# Reshaping a minibinder against a Mesorhizobium DUF6894 protein

The target was a DUF6894 domain-containing protein from an unclassified Mesorhizobium.

Target sequence: MPKFFFDVSDGGEVYHDARGVILPNEDSAKLRGCEIVTRLVVGTHHPKDESRELLCTIRDMAGRPMMKIRVESGAPVVSEETESPSAEE

Starting binder: SEEDIRRARALARLVSEEFNGRIGEKERELRSGKPSRRSRRRIRRRIRVLRASKSGFLSLAAELLRRLEAA

Structure prediction before any mutation:
């Protein structure tokens, strides 16, 4: 099963995920990333921290970003990396 | 998978419960009449942010559910 890495940036400090998580597919990884971001937003219920930016970057074993979940002013903005389905000859 | 669908639904419930609780607390504070005019403006702003956050996270969970169910 593939391994995914969940890096978190909180107000300028970056927490690199060196261990990773073994998950069956990309959809499971996206779900895990959303769970991480959601719990962080819930856990940072401090008024002064509402202006801080949170960013979770989901990477595969090649180090390629698959998805970025950004929280600005308390609201999430999600961007998924577009994958080309075409294989080159 | 069915497990991922259950987790995505649980995520939506967590969002609703946590944000509704926070919004309710601020709405009760606003109705109490105790906060000053400046504090009431700050409380109303916070409620707007909480509602936007709730809506954004619910939309995210809903999109995940759609993808998982389509698979």
């Amino acid at each position: 099963m593939p391994k995914f890495f969940f890096d978190v940036s909180d107000g300028g400090e970056v927490y690199h995920d060196a261990r990773g998580v073994i998950l069956p597919n990309e959809d499971s990884a996206k779900l895990r990333g959303c769970e991480i971001v959601t719990r962080l937003v819930v856990g940072t219920h401090h008024p002064k921290d509402e202006s801080r930016e949170l960013l979770c970057t989901i990477r595969d074993m090649a180090g390629r970003p698959m998805m970025k979940i950004r929280v600005e002013s308390g609201a999430p903005v999600v961007s998924e990396e577009t994958e080309s389905p075409s294989a080159e000859e | 998978s069915e497990e991922d669908i259950r987790r995505a639904r649980a995520l939506a419930r967590l969002v609703s419960e946590e944000f509704n609780g926070r919004i309710g607390e601020k709405e009760r504070e606003l109705r109490s009449g105790k906060p000053s005019r400046r504090s009431r403006r700050r409380i109303r702003r916070r409620i707007r942010v909480l509602r936007a956050s709730k809506s954004g996270f619910l939309s995210l969970a809903a999109e995940l559910l759609r993808r998982l169910e389509a698979a």

Every structure and binding outcome here came from prediction, and none was measured.

## Helix 2 and the target's loops

The first candidate, E18R/R46H/L60F, was predicted to bind more weakly than the starting design, which remained the reference. On binder helix 1, R18 still lay against target V42 but brought its positive charge near target R39. On helix 2, H46 met target H45, and F60 covered the same target C34 and V78 as the leucine had. Repulsion may have contributed, though no change was isolated.

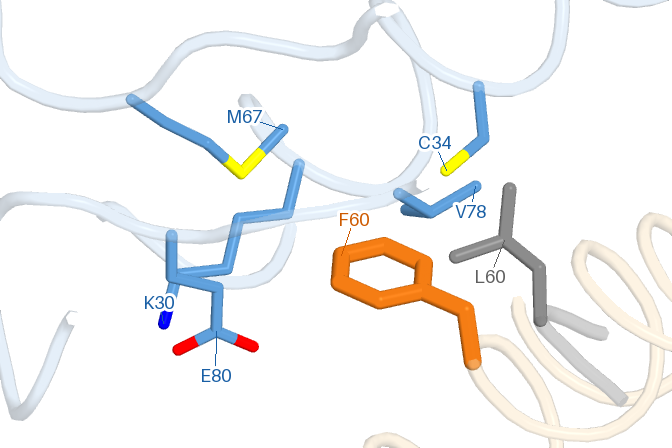
Binder L60F near target K30, C34 and V78, with the old side chain gray, the new one orange and target residues blue. Each close-up shows one of several predicted models, with close polar atoms joined by dashes; some don't hold up in repeat predictions, and the text doesn't count them.

For R46F, the modelled outcome was essentially unaltered binding. The arginine had only grazed target E50, whereas the ring rested on target H45, H46 and P47. Across the interface, binder R7 lost its salt bridge to target E35, perhaps offsetting the new packing.

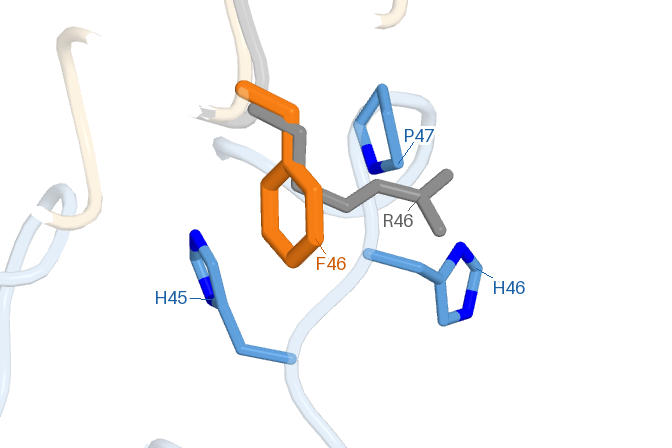
R46F beside target H45, H46 and P47, with the old binder laid onto the new pose.

With S53A, binding probably stayed as it was. The serine had hydrogen-bonded to the backbone of target G74, and alanine simply sat against that glycine. A small side chain seemed sufficient at this loop, but the reference kept its serine.

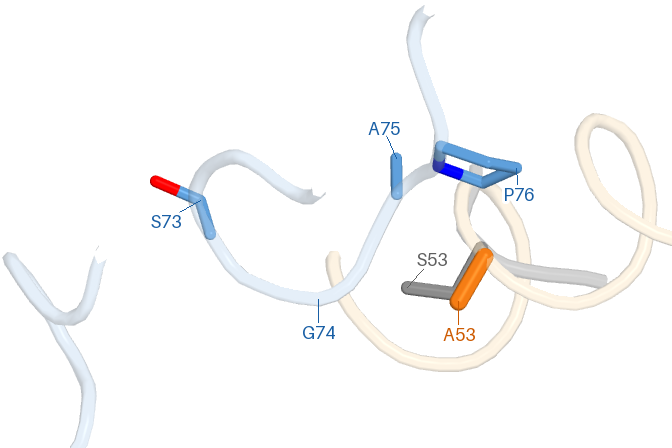
S53A beside target S73, G74, A75 and P76.

## Helix 1 and the patch around target L31

Given L11F, the candidate was expected to roughly equal the reference. The leucine had spanned target C34, E35 and T38, while the ring traded T38 for L31, and binder R7 again lost its salt bridge. The extra bulk apparently redistributed contacts without improving the fit.

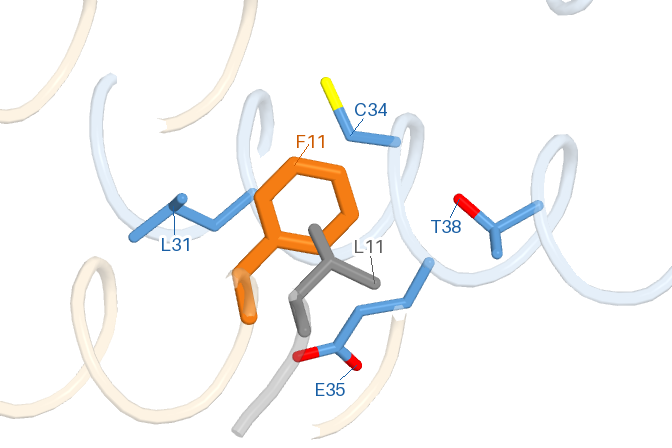
L11F against target L31, C34, E35 and T38.

E18K made the binder hold the target more tightly in the prediction, and this candidate became the reference. Lysine lay on target V42 just as glutamate had, and binder R22 gained a hydrogen bond to the backbone of target V41. That bond may have helped, but the contacts did not show why reversing the charge was favorable.

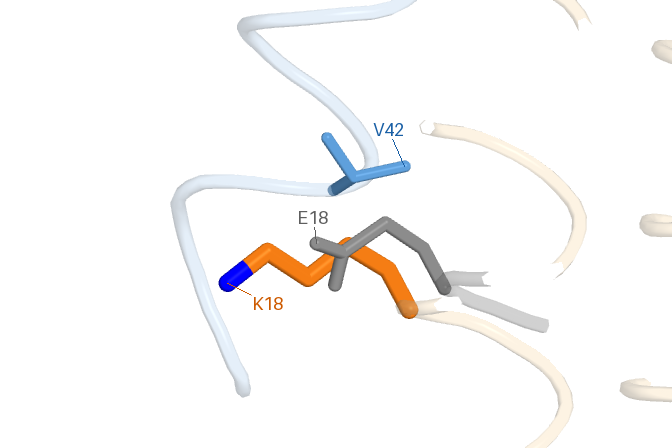
E18K beside target V42.

The computed interaction suffered with L68F. Near the end of helix 2, leucine had only brushed target D27 and L31, and the ring settled on D27 alone. Contacts shifted along helix 1, where binder L11 left target T38 and binder L14 left target V42. In this setting, the ring seemed to cost more packing than it supplied.

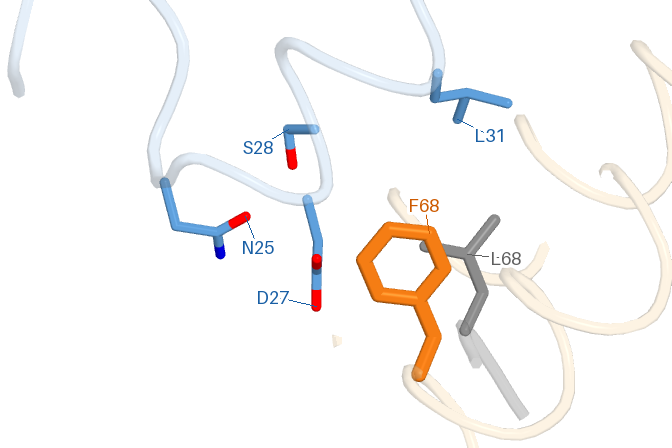
L68F near target N25, D27, S28 and L31.

L14Y/K26Y/L68F was predicted to strengthen binding, and all three changes entered the reference. The pose shifted, letting F68 reach target S28 and L31 as well as D27. Y14 lay across target T38 and R39 in place of leucine's V42 contact, while Y26 only skimmed target H45 and P47, where lysine had made no steady contact. Since L68F alone had hurt, one or both tyrosines presumably made the difference, perhaps by reseating the binder.

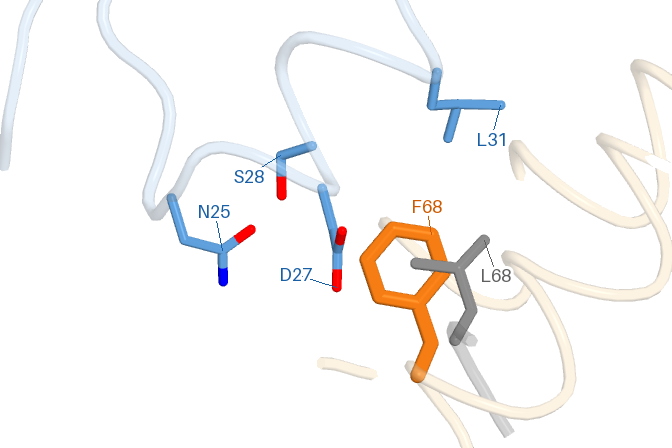
L68F in the triple candidate, near target D27, S28 and L31.

## The middle of the interface

For V15L/R22Y/F57H, the modelled outcome was severely impaired binding. L15 kept valine's contact with target T38, and Y22 kept a hydrogen bond to the target V42 backbone. F57, however, had filled a largely nonpolar pocket formed by target C34, V37, T38, V71 and P76, of which histidine retained only P76. A smaller, more polar ring in that pocket was the likeliest culprit, though it was not tested alone.

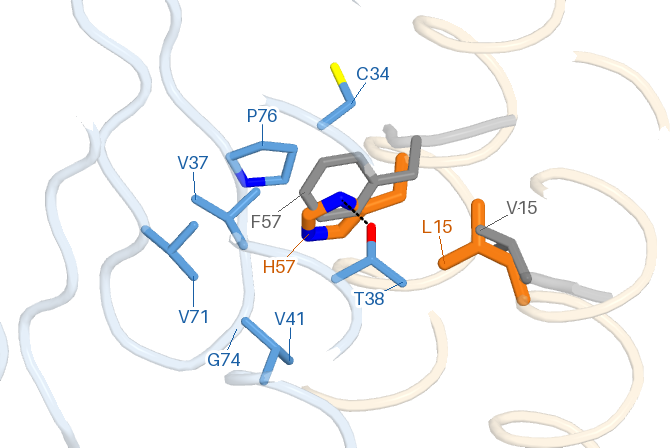
F57H and V15L among target C34, V37, T38, V71 and P76.

With L11M/R45F/R46K, binding probably deteriorated sharply. M11 kept target L31, C34 and E35 but let go of T38. K46 lost the arginine's packing on target P47 and its hydrogen bond to the target K48 backbone, and binder position 45 made no steady contact before or after. These losses did not fully explain so large a drop.

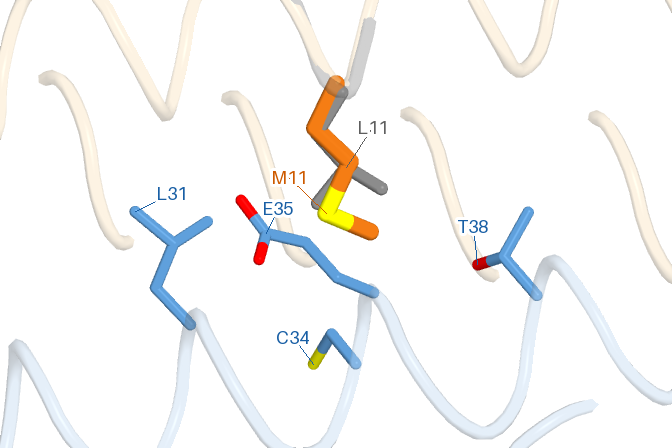
L11M against target L31, C34, E35 and T38.

Given F19L/R42E/L60I, the candidate was expected to surpass the reference, and it took its place. L19 largely withdrew from target V41 and V42, and I60 kept target C34 and P76 while releasing V78. Binder position 42 had no steady target contact with either charge. Binder Y14 now also reached target V42, so trimming bulk may have let helix 1 settle, but the contacts left the gain mostly unexplained.

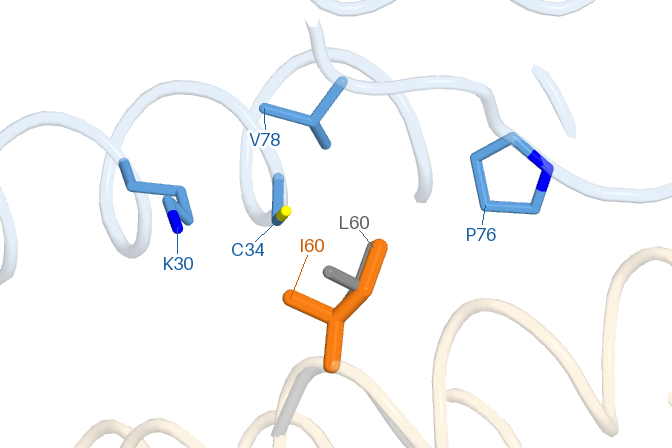
L60I among target K30, C34, P76 and V78.

A8S/Y14L/K18Y loosened the predicted grip considerably, and the pose shifted. S8 scarcely met target L31, on which alanine had rested. L14 kept only T38 of the tyrosine's target partners, T38, R39 and V42. Y18 extended from target V42 to V41 and H45, but binder R22 lost its hydrogen bond to the V42 backbone. Moving the ring one turn along the helix, with serine at position 8, apparently did not replace the old fit.

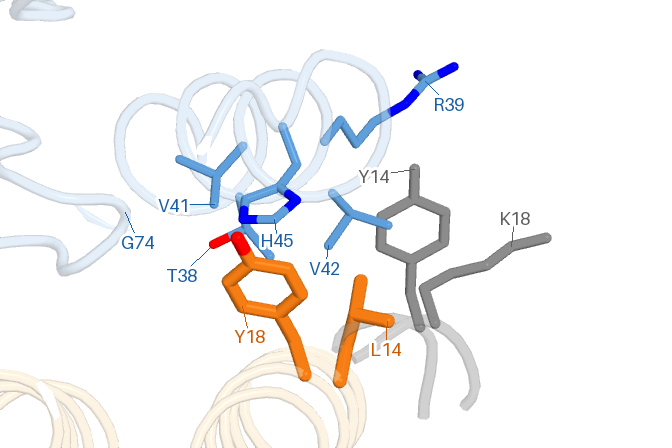
Y14L and K18Y near target T38, R39, V41, V42 and H45.

The modelled interaction suffered with L11F/L64G/F68M. F11 again missed target T38, M68 kept target D27 but lost L31, and glycine gave up L64's packing on target D27, K30 and L31. Because L11F had been neutral in the starting design, suspicion fell on the stripped end of helix 2, where glycine could also destabilize the helix.

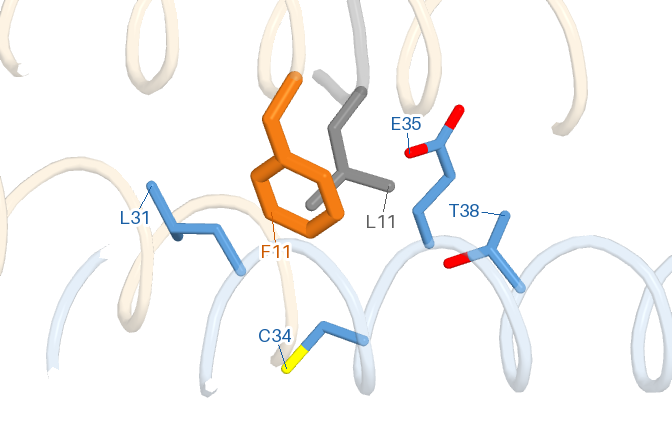
L11F in the triple candidate, against target L31, C34, E35 and T38.

## The rim of the interface

V49A was predicted to leave binding about the same. Valine had leaned on target S73, whereas alanine only grazed S73 and G74. This contact between helix 2 and the target's loop seemed to contribute little, and the reference stood.

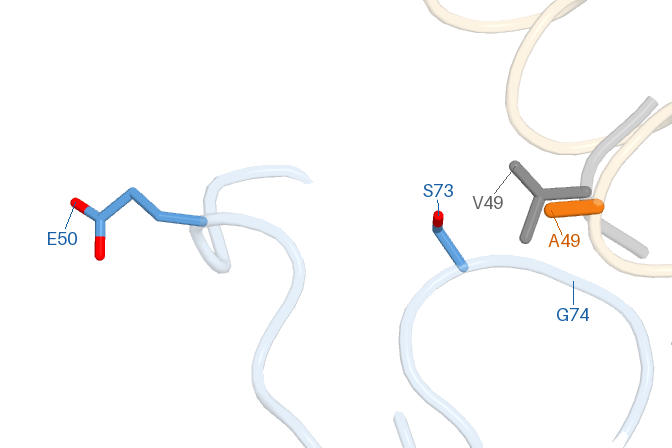
V49A near target E50, S73 and G74.

For R67I, the computed outcome was little or no change in binding. Isoleucine replaced the arginine's salt bridge to target D27 with simple packing on the same residue. Salt bridges at an edge compete with water, which may be why this one was dispensable.

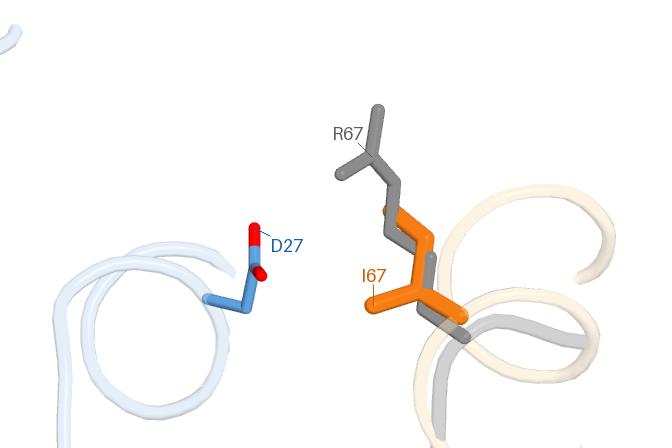
R67I beside target D27.

With A8E/R67F/F68I, binding probably fell away steeply. No reliable pose emerged, so the new contacts could not be read. In the reference, A8 and F68 had both rested on target L31, and R67 had paired with target D27. As R67I had been tolerated, plausible causes included a charge against L31 and the loss of the ring at position 68.

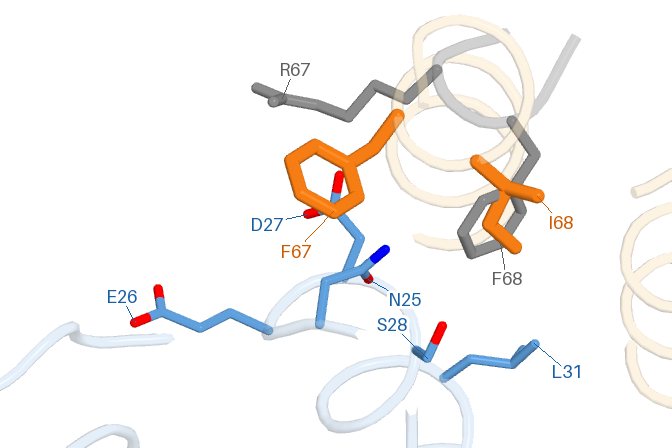
R67F and F68I near target D27, S28 and L31, with the candidate laid onto the earlier design's pose.

Given R7E, the candidate was expected to fall short of the reference. The arginine on helix 1 had lain along target L31 and paired with target E35, despite the nearby positive charge of target R32. Glutamate lost the salt bridge and hardly reached L31, and binder L11 slipped off target T38. The site appeared to prefer a long, positive side chain.

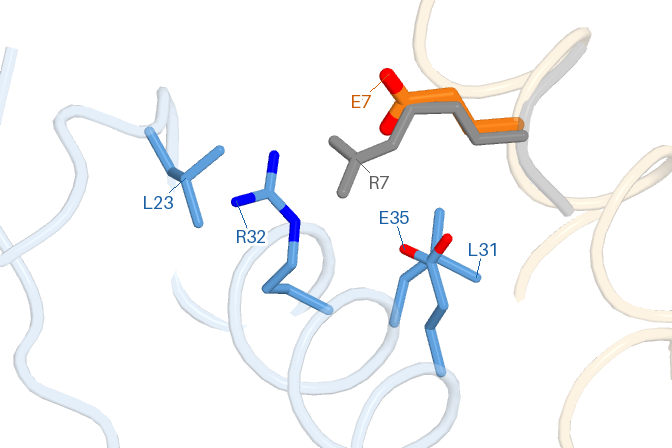
R7E among target L23, L31, R32 and E35.

## The pocket around binder position 57

R22L/Y26L/F57W made the binder hold less tightly in the prediction. L22 touched target H45 but could not make the arginine's hydrogen bonds to the backbone of target V42 and T44. Binder position 26 had no steady contact either way. W57 kept the phenylalanine's partners and added target I69, yet binder A52 left target G74 and A75, and binder I60 left target C34. Both the lost bonds and crowding could have mattered.

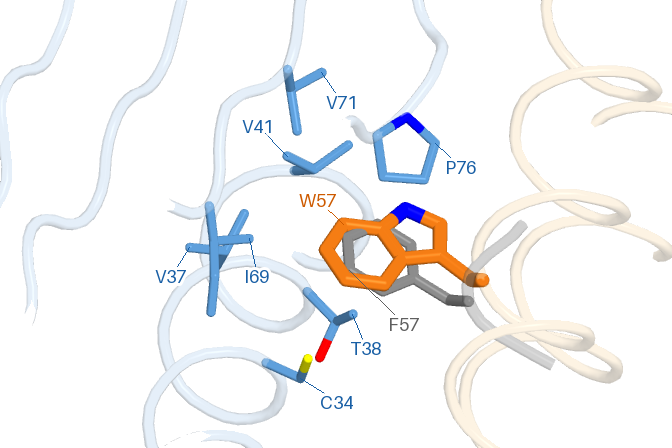
F57W among target C34, V37, T38, I69, V71 and P76.

The computed interaction suffered with R46K/V49L/F57W. K46 lost the arginine's contact with target P47 and only brushed target E50, while L49 hardly touched target S73, which valine had leaned on. W57 filled the pocket and hydrogen-bonded to the target G74 backbone, but binder A52 again came off G74 and A75. That repetition suggested that tryptophan propped helix 2 away from the loop, although it was never tried alone.

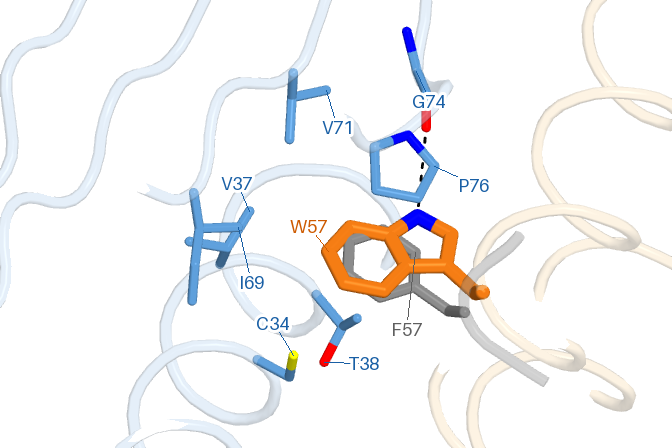
F57W among target C34, V37, T38, V71, G74 and P76.

## What this target wants

The best design carried L14Y/E18K/F19L/K26Y/R42E/L60I/L68F. It was predicted to bind far better than the start, with a confidently modelled interface.

Final binder: SEEDIRRARALARYVSEKLNGRIGEYERELRSGKPSRRSRREIRRRIRVLRASKSGFLSIAAELLRRFEAA

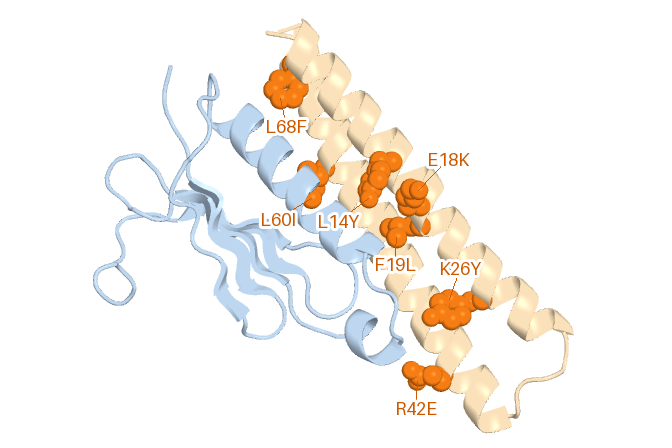
The final complex, with the target pale blue, the binder pale orange and the side chains that differ from the start as orange spheres.

The predictions favored nonpolar packing along the target helix from L31 to V42. Binder F57 occupied the central pocket, supported by aliphatic side chains at positions 11, 60 and 64. Y14 covered target T38, R39 and V42, and F68 covered target D27 and L31, though that ring was favored only in combination. Small side chains at binder positions 8, 52 and 53 sat close against target L31 and the G74 loop.

Among charged binder residues, the predictions favored arginine over glutamate at position 7, facing target E35, and lysine over glutamate at 18. The best design also kept R22 bonded to the target backbone. Positions 49 and 67 tolerated alanine and isoleucine, respectively.

The clearest changes to avoid were an acid at position 7 and F68 introduced on its own. Histidine or tryptophan at 57, glycine at 64, lysine at 46 and polar residues at 8 appeared only in candidates predicted to bind less well, but always alongside other changes, so those warnings were less certain.